Researcher: The target is the carrier domain of linear gramicidin synthase subunit A from Brevibacillus parabrevis: APRTELEATLAHIWGEVLGIERIGIRDNFFELGGDSIKGLQIASRLQRINWTMVINHLFLYPTIEQIAPFVTSEQ

The starting antibody Fv, numbered sequentially along each chain, is: VH: QVQLVQSGAEVKKPGASVKVSCKASGYTFTDIPMHWVRQAPGQGLEWMGYIMPKYGTTKYNEKFKGKATMTSDTSASTAYMELSSLRSDDTAVYYCARPEYRDAYLAYWGQGTTVTVSS VL: DIVMTQSPSTLSASVGDRVTITCKASQSIINFLAWYQQKPGKAPKLLISDATSLQSGVPSRFSGSGSGTEFTLTISSLQPDDFATYFCQQISFGTITFGQGTKLEIK

Co-folded model of the target and the binder:
Amino acid sequence: APRTELEATLAHIWGEVLGIERIGIRDNFFELGGDSIKGLQIASRLQRINWTMVINHLFLYPTIEQIAPFVTSEQ
Amino acid sequence: QVQLVQSGAEVKKPGASVKVSCKASGYTFTDIPMHWVRQAPGQGLEWMGYIMPKYGTTKYNEKFKGKATMTSDTSASTAYMELSSLRSDDTAVYYCARPEYRDAYLAYWGQGTTVTVSS
Amino acid sequence: DIVMTQSPSTLSASVGDRVTITCKASQSIINFLAWYQQKPGKAPKLLISDATSLQSGVPSRFSGSGSGTEFTLTISSLQPDDFATYFCQQISFGTITFGQGTKLEIK
């Protein structure tokens, strides 16, 4: 389960892009059917809410728990 | 001034184990995963895996599952890699390395720890 | 698994030469490729990230190009300090894979 606002937001956006109602923070993006196109869609949605997710992080750290420390706010 | 300082060289007999340390400074240890990479004499680089110190979670290259165990001590800002059941082909230099915060490529490396396994 | 293949394995060249090292991926990795330099007895040094982005402090004679499956590292005018082994590296699916390395020997 998400433990922070960031993790909850990531789970929501991943769920929307992947078509999955509930995303756990330890679920692997690629095992859920993610790919580079869906990764770019997630990054684009995060950017619209002023968060930056670097795509190459996702390919190395494919769970929300792993990638959350790298997602930054551009306030 | 990010620094990764590794423990000294080790000479071991086959069947023994070894634990290599990597002490980090100059950044918040728990914010960044620590990777381990090995290089056998005259050979290329092999990625072994990483540890996420904040949660203690690990990802191993399949080749090293059962051989390597990665741990960390967050109070000492130190990552460890233990190799078990050493064989002569485990002779290598073992590096710790971490990515830059803004990409996933390994920007900071320890000096390497030479582990020699001889019969 | 993605296989990274470098060519050539060894390259001999003179100071001032333009040299090119190639790295091929067995499947597309978009631009998720880095280049490293390693001198004898030292840890690798990151030169280029995301195929083309030169790291701070790396001389401008180094450049990277390519996308998809084929990538190149170019040294436009070889200097004595450039004697080293060069590795490409990709990230994919939670793993890192290095190429086998290219040893650059300076005459």
């Amino acid at each position: 389960a998400p433990r922070t606002e960031l993790e909850a937001t990531l789970a929501h956006i991943w769920g929307e892009v992947l078509g999955i109602e509930r995303i756990g923070i330890r679920d692997n993006f690629f095992e859920l059917g993610g790919d580079s196109i869906k990764g770019l869609q997630i990054a684009s949605r995060l950017q619209r809410i002023n968060w930056t997710m670097v795509i190459n992080h996702l390919f190395l750290y494919p769970t929300i728990e792993q990638i959350a420390p790298f997602v930054t706010s551009e306030q | 001034q990010v620094q990764l300082v590794q423990s000294g060289a080790e000479v071991k007999k086959p069947g023994a184990s070894v634990k290599v340390s990597c002490k980090a400074s100059g950044y918040t240890f728990t914010d960044i995963p620590m990777h381990w990479v090995r290089q056998a004499p005259g050979q290329g680089l092999e990625w072994m895996g990483y540890i996420m110190p904040k949660y203690g979670t690990t990802k191993y290259n399949e080749k090293f599952k059962g051989k390597a165990t990665m741990t960390s001590d967050t109070s000492a800002s130190t990552a460890y890699m233990e190799l078990s059941s050493l064989r002569s082909d485990d002779t290598a230099v073992y590096y710790c390395a971490r990515p830059e915060y803004r990409d996933a490529y390994l920007a900071y490396w320890g000096q390497g720890t030479t582990v020699t396994v001889s019969s | 698994d993605i296989v990274m293949t470098q060519s050539p394995s060894t390259l001999s060249a003179s100071v001032g030469d333009r040299v090119t090292i190639t790295c091929k991926a067995s499947q597309s990795i978009i631009n998720f490729l880095a280049w490293y330099q390693q001198k004898p007895g030292k840890a690798p040094k990151l030169l280029i990230s995301d195929a083309t982005s030169l790291q701070s402090g790396v001389p401008s004679r180094f450049s990277g190009s390519g996308s998809g499956t084929e990538f190149t590292l170019t040294i436009s005018s070889l200097q004595p300090d450039d004697f080293a082994t060069y590795f490409c590296q990709q990230i994919s699916f939670g793993t890192i894979t290095f190429g086998q390395g290219t040893k650059l020997e300076i005459k």

Modeller: Every structure and binding outcome here is predicted from a model, not measured.

Researcher: With H: and L: marking the heavy and light chains, and target residues unprefixed, what do M to Y at position H:52 and Y to F at H:55 do?

Modeller: Predicted affinity is higher, and this candidate becomes the reference. H:Y52 keeps methionine's packing against Q66, adds a hydrogen bond to its backbone and reaches F70. H:F55 gives up R3, including a hydrogen bond, and lies against Q66 and P69 as well as E65. Broader aromatic packing probably helps, though either mutation could be responsible.

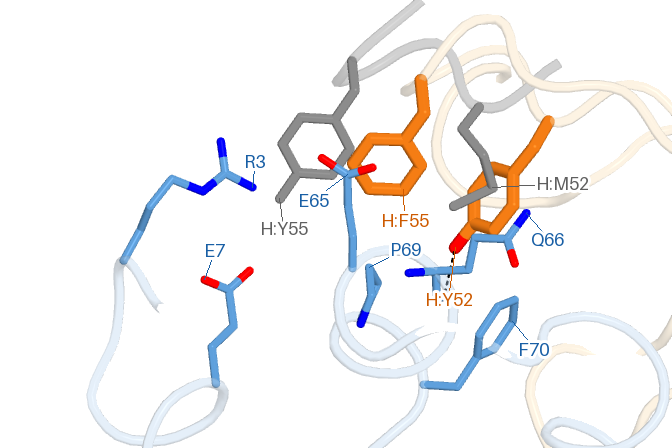
H:Y52 and H:F55 near R3, E65, Q66, P69 and F70, with old side chains gray, new ones orange and target residues blue. These views use one predicted model apiece and draw its polar contacts as dashes; the discussion ignores those that don't recur across predictions.

Researcher: What about D to Y at position H:31 with R to N at H:102?

Modeller: Predicted binding is essentially unchanged, so the reference stays. Both positions, previously marginal, form hydrogen bonds: the H:Y31 backbone to Y61, and H:N102 to H57. But the pose shifts, costing H:P33 its packing on Y61 and F70, and H:H35 its bond to Y61. The changes may cancel.

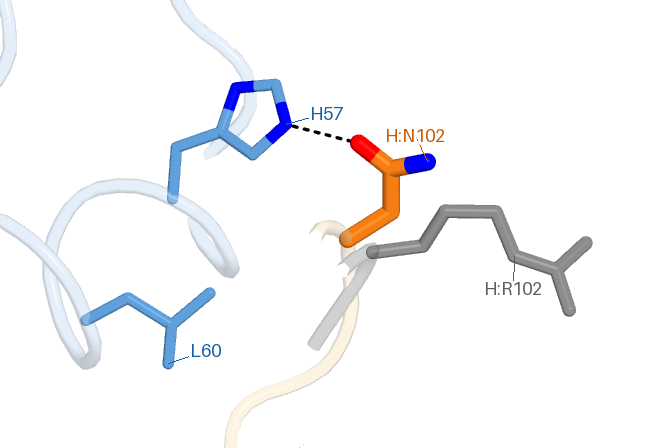
R to N at H:102 near H57 and L60, with the old binder overlaid on the new pose.

Researcher: And D to L at position H:31 with T to M at L:95?

Modeller: Predicted binding is reduced. Before and after, these positions only graze F70 and L60 respectively, so the contacts don't explain the decline.

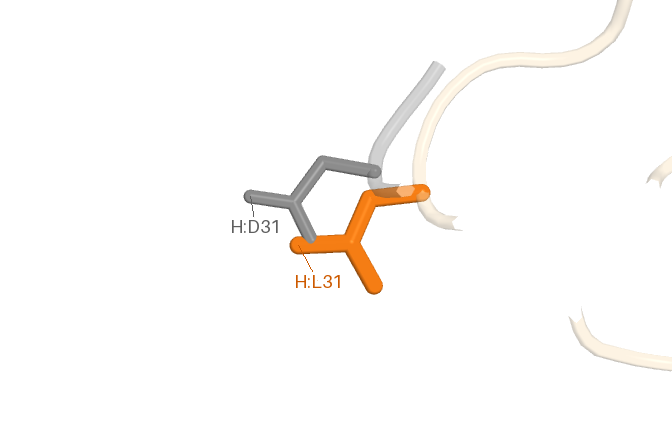
D to L at H:31, with no target residue close enough to draw.

Researcher: How do Y to H at position H:101 and D to Y at H:103 fare?

Modeller: Predicted affinity is about the same, and neither is kept. H:H101 retains the backbone hydrogen bond to H57, adding one to the P69 backbone and packing against F70. H:Y103 loses aspartate's backbone bond to H57, possibly offsetting those gains.

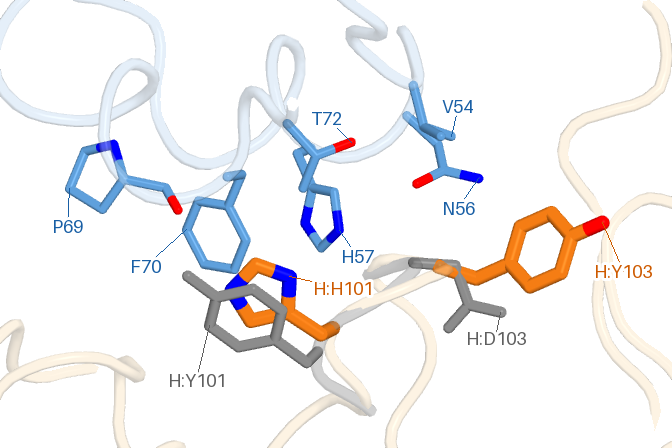
The H:H101 and H:Y103 mutations near N56, H57, P69 and F70.

Researcher: What follows from Y to F at position H:52 and K to L at H:54?

Modeller: Predicted affinity is lower. Lacking the hydroxyl, H:F52 loses the bond to the Q66 backbone, and it trades F70 for Y61. H:L54 loses lysine's faint contact with P69. The pose shifts, breaking the bond from H:H35 to Y61. The hydroxyl may anchor the pose, but this pair doesn't isolate it.

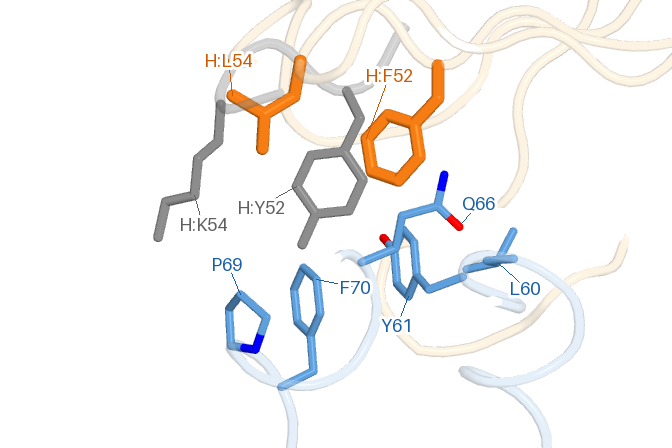
The H:F52 and H:L54 mutations with Y61, Q66, P69 and F70.

Researcher: Suppose we take F to Y at position H:55 and S to T at L:92?

Modeller: That reduces predicted binding. In the reference, H:F55 rests against E65, Q66 and P69, while L:S92 brushes F59. The candidate can't be placed reliably, so its contacts are unknown.

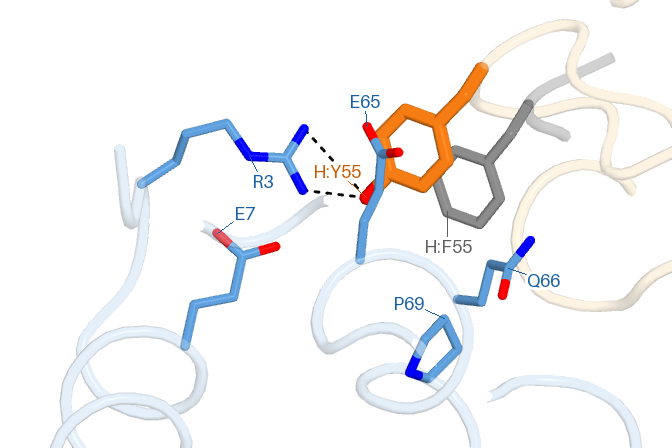
F to Y at H:55, drawn with R3, E65, Q66 and P69.

Researcher: And F to D at position H:55 with S to L at L:92?

Modeller: Predicted affinity is far lower, again without a dependable pose. Aspartate would remove the aromatic packing and could put negative charge near E65, though leucine may also contribute.

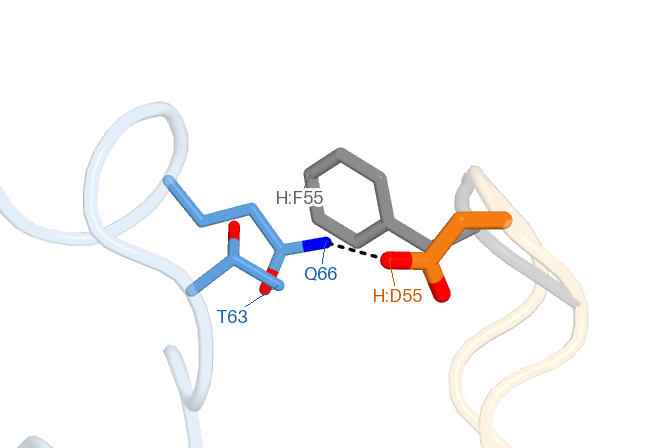
F to D at H:55 with T63 and Q66, the old binder overlaid on the new pose.

Researcher: What happens with D to I at position H:31 and D to Q at L:50?

Modeller: Predicted binding is roughly unchanged, and the reference stands. The H:I31 backbone gains a hydrogen bond to Y61, while L:Q50 loses aspartate's bond to N56. As in the H:Y31 candidate, the pose shifts, separating H:P33 from Y61 and F70 and breaking the H:H35 bond.

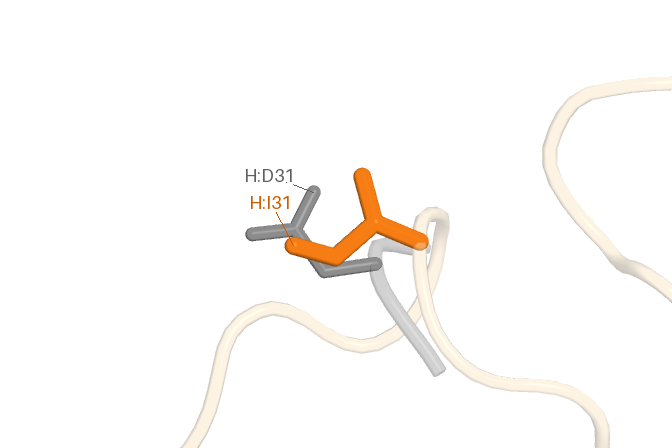
D to I at H:31, the old binder overlaid on the new pose, with no target residue near enough to draw.

Researcher: How about P to I at position H:99 and A to G at H:104?

Modeller: Predicted binding is improved, making this the reference. Where proline hardly reaches Y61, H:I99 packs against both Y61 and F70, plausibly because its branched hydrocarbon suits those rings. H:G104 surrenders alanine's packing on N56 and H57 and its backbone bond to N56, but the H:D103 backbone switches its bond from H57 to N56. The two mutations' contributions can't be separated here.

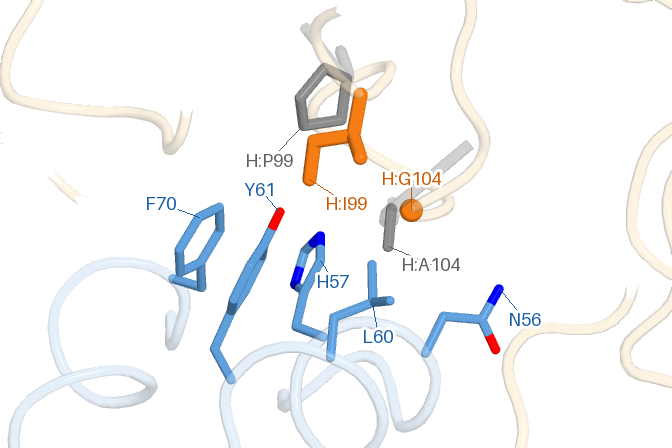
The H:I99 and H:G104 mutations among N56, H57, L60, Y61 and F70.

Researcher: What do T to R at position H:57 and Y to L at H:101 give?

Modeller: Lower predicted affinity. H:R57 exchanges threonine's hydrogen bond to Q66 for packing there and a salt bridge with E65, but approaches the likewise positive R26. H:L101 keeps the H57 and F70 contacts but loses the bond to the P69 backbone. H:P33 and H:I99 also leave F70. Repulsion and lost contacts may outweigh the salt bridge.

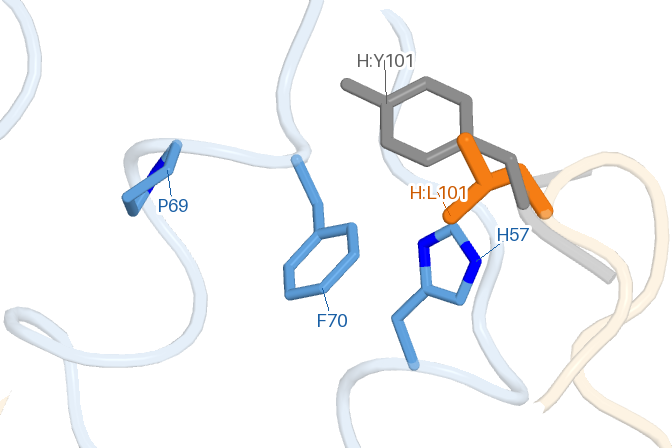
Y to L at H:101 beside H57, P69 and F70.

Researcher: And Y to M at position H:52 with I to P at H:99?

Modeller: Predicted binding is sharply reduced, and no trustworthy pose emerges. Both outgoing residues contact F70, and they also hold Q66 and Y61 respectively, so the grip on that patch probably suffers.

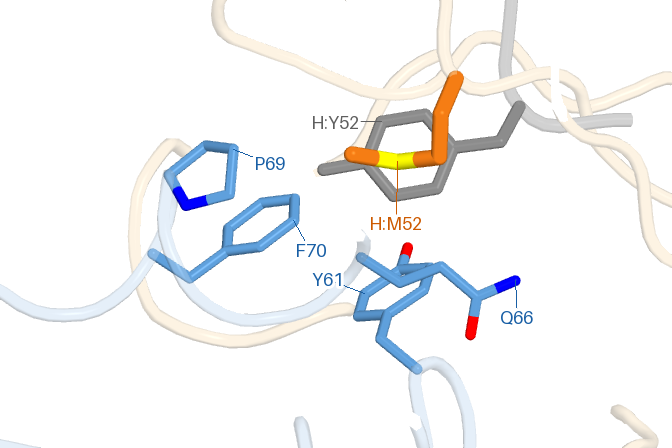
Y to M at H:52, drawn with Y61, Q66, P69 and F70.

Researcher: What if F to Y at position H:55 accompanies I to P at H:99?

Modeller: Predicted affinity is much lower, with the placement too uncertain to describe. Isoleucine's packing on Y61 and F70 is presumably missed, and the added hydroxyl may not suit phenylalanine's site against E65 and P69.

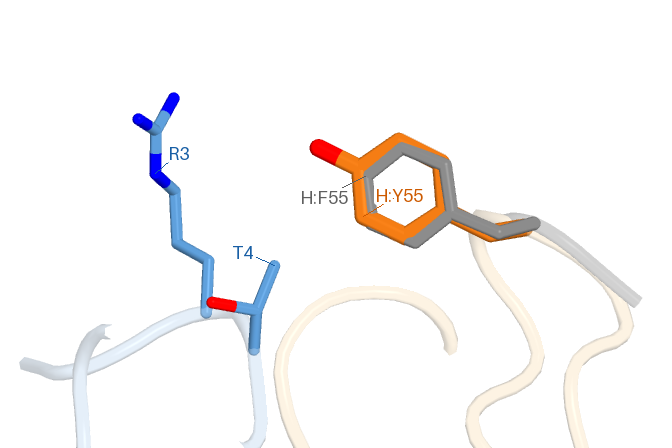
F to Y at H:55 with R3 and T4, the old binder overlaid on the new pose.

Researcher: How does Y to R at position H:101 fare with S to T at L:92?

Modeller: Predicted affinity is slightly higher, and both mutations enter the reference. H:R101 preserves tyrosine's contacts with H57, the P69 backbone and F70. L:T92, with its extra methyl, packs against F59, which serine only skims. That may explain the gain, although threonine also appears beside H:Y55 in a candidate with reduced predicted binding.

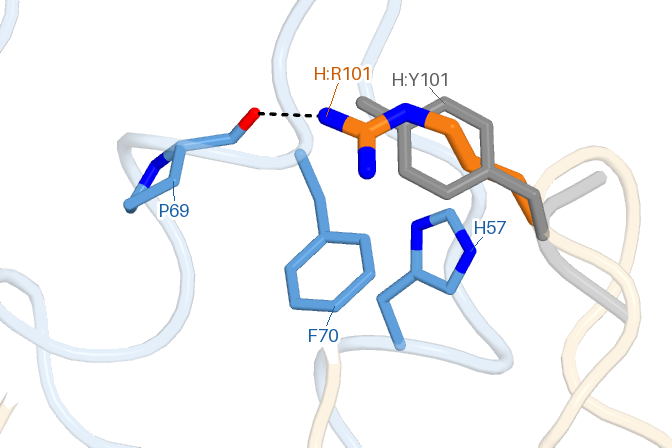
Y to R at H:101 beside H57, P69 and F70.

Researcher: Then Y to M at position H:52 with R to Y at H:101?

Modeller: Predicted binding is greatly reduced. H:M52 still touches Y61 and Q66 but loses F70 and the bond to the Q66 backbone. H:Y101 lacks the P69 bond, and H:T57 loses its bond to Q66. Since H:Y101 serves in earlier references, methionine is the likelier cause.

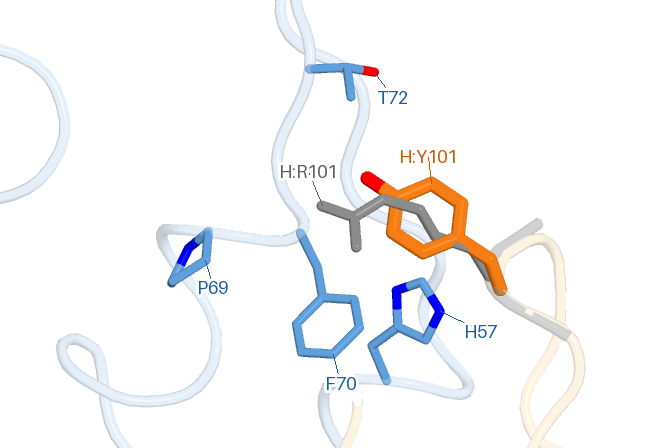
R to Y at H:101 with H57, P69, F70 and T72.

Researcher: What about P to Y at position H:33 and I to M at L:91?

Modeller: This candidate has far lower predicted affinity and no reliable pose. In the reference, H:P33 sits against Y61 and F70, and L:I91 against N56 and L60. Bulkier or longer side chains may not fit there.

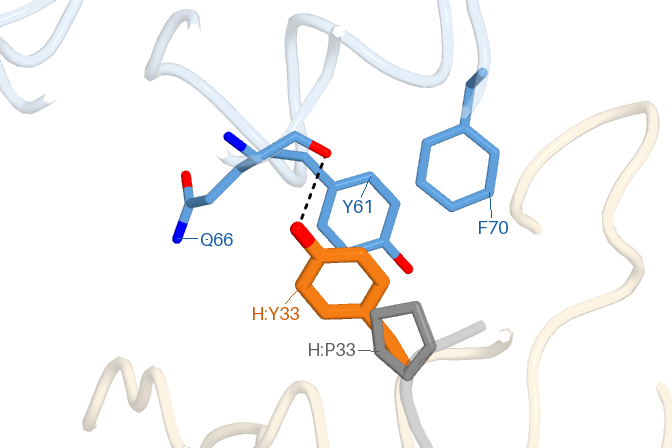
P to Y at H:33, drawn with Y61, Q66 and F70.

Researcher: And D to E at position H:103 with G to L at L:94?

Modeller: Predicted binding is reduced. Both positions start with little contact, yet H:E103 gains a backbone bond to H57, and L:L94 bonds backbone to backbone with F59 while packing against L60 and P62. H:R101 loses F70, but the contacts don't clearly explain the result.

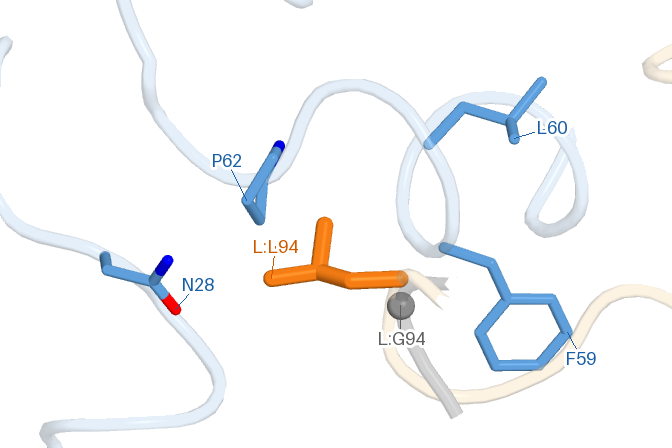
G to L at L:94 near N28, F59, L60 and P62.

Researcher: Which design comes out best overall?

Modeller: The reference carrying H:Y52, H:F55, H:I99, H:R101, H:G104 and L:T92. Its predicted affinity is far higher than the starting design's, with moderate confidence in the interface.

Its sequence is: VH: QVQLVQSGAEVKKPGASVKVSCKASGYTFTDIPMHWVRQAPGQGLEWMGYIYPKFGTTKYNEKFKGKATMTSDTSASTAYMELSSLRSDDTAVYYCARIERRDGYLAYWGQGTTVTVSS VL: DIVMTQSPSTLSASVGDRVTITCKASQSIINFLAWYQQKPGKAPKLLISDATSLQSGVPSRFSGSGSGTEFTLTISSLQPDDFATYFCQQITFGTITFGQGTKLEIK

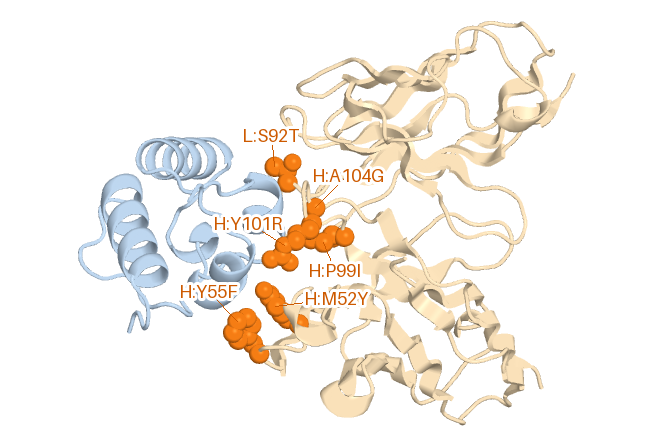
The whole final complex, with the target pale blue, the binder pale orange and mutated side chains as orange spheres.

Researcher: So what does this target want from a binder?

Modeller: The predictions favor hydrophobic packing around L60, Y61 and F70, edged with hydrogen bonds. That means compact H:P33, branched H:I99, phenylalanine at H:55 against P69, and a tyrosine at H:52 that reaches both F70 and the Q66 backbone. H:H35, H:Y50 and H:T57 bond to Y61, the L60 backbone and Q66 respectively. H:101 suits a side chain that packs on F70 while donating a bond to the P69 backbone. On the light chain, L:F32, L:I91, L:T92 and L:I96 lay nonpolar groups over F59 and L60, and L:D50 bonds to N56.

Judging from paired mutations, the predictions disfavor methionine or phenylalanine at H:52, tyrosine or aspartate at H:55, proline at H:99 and bulk at H:33, as well as new peripheral contacts that come at the expense of packing on F70.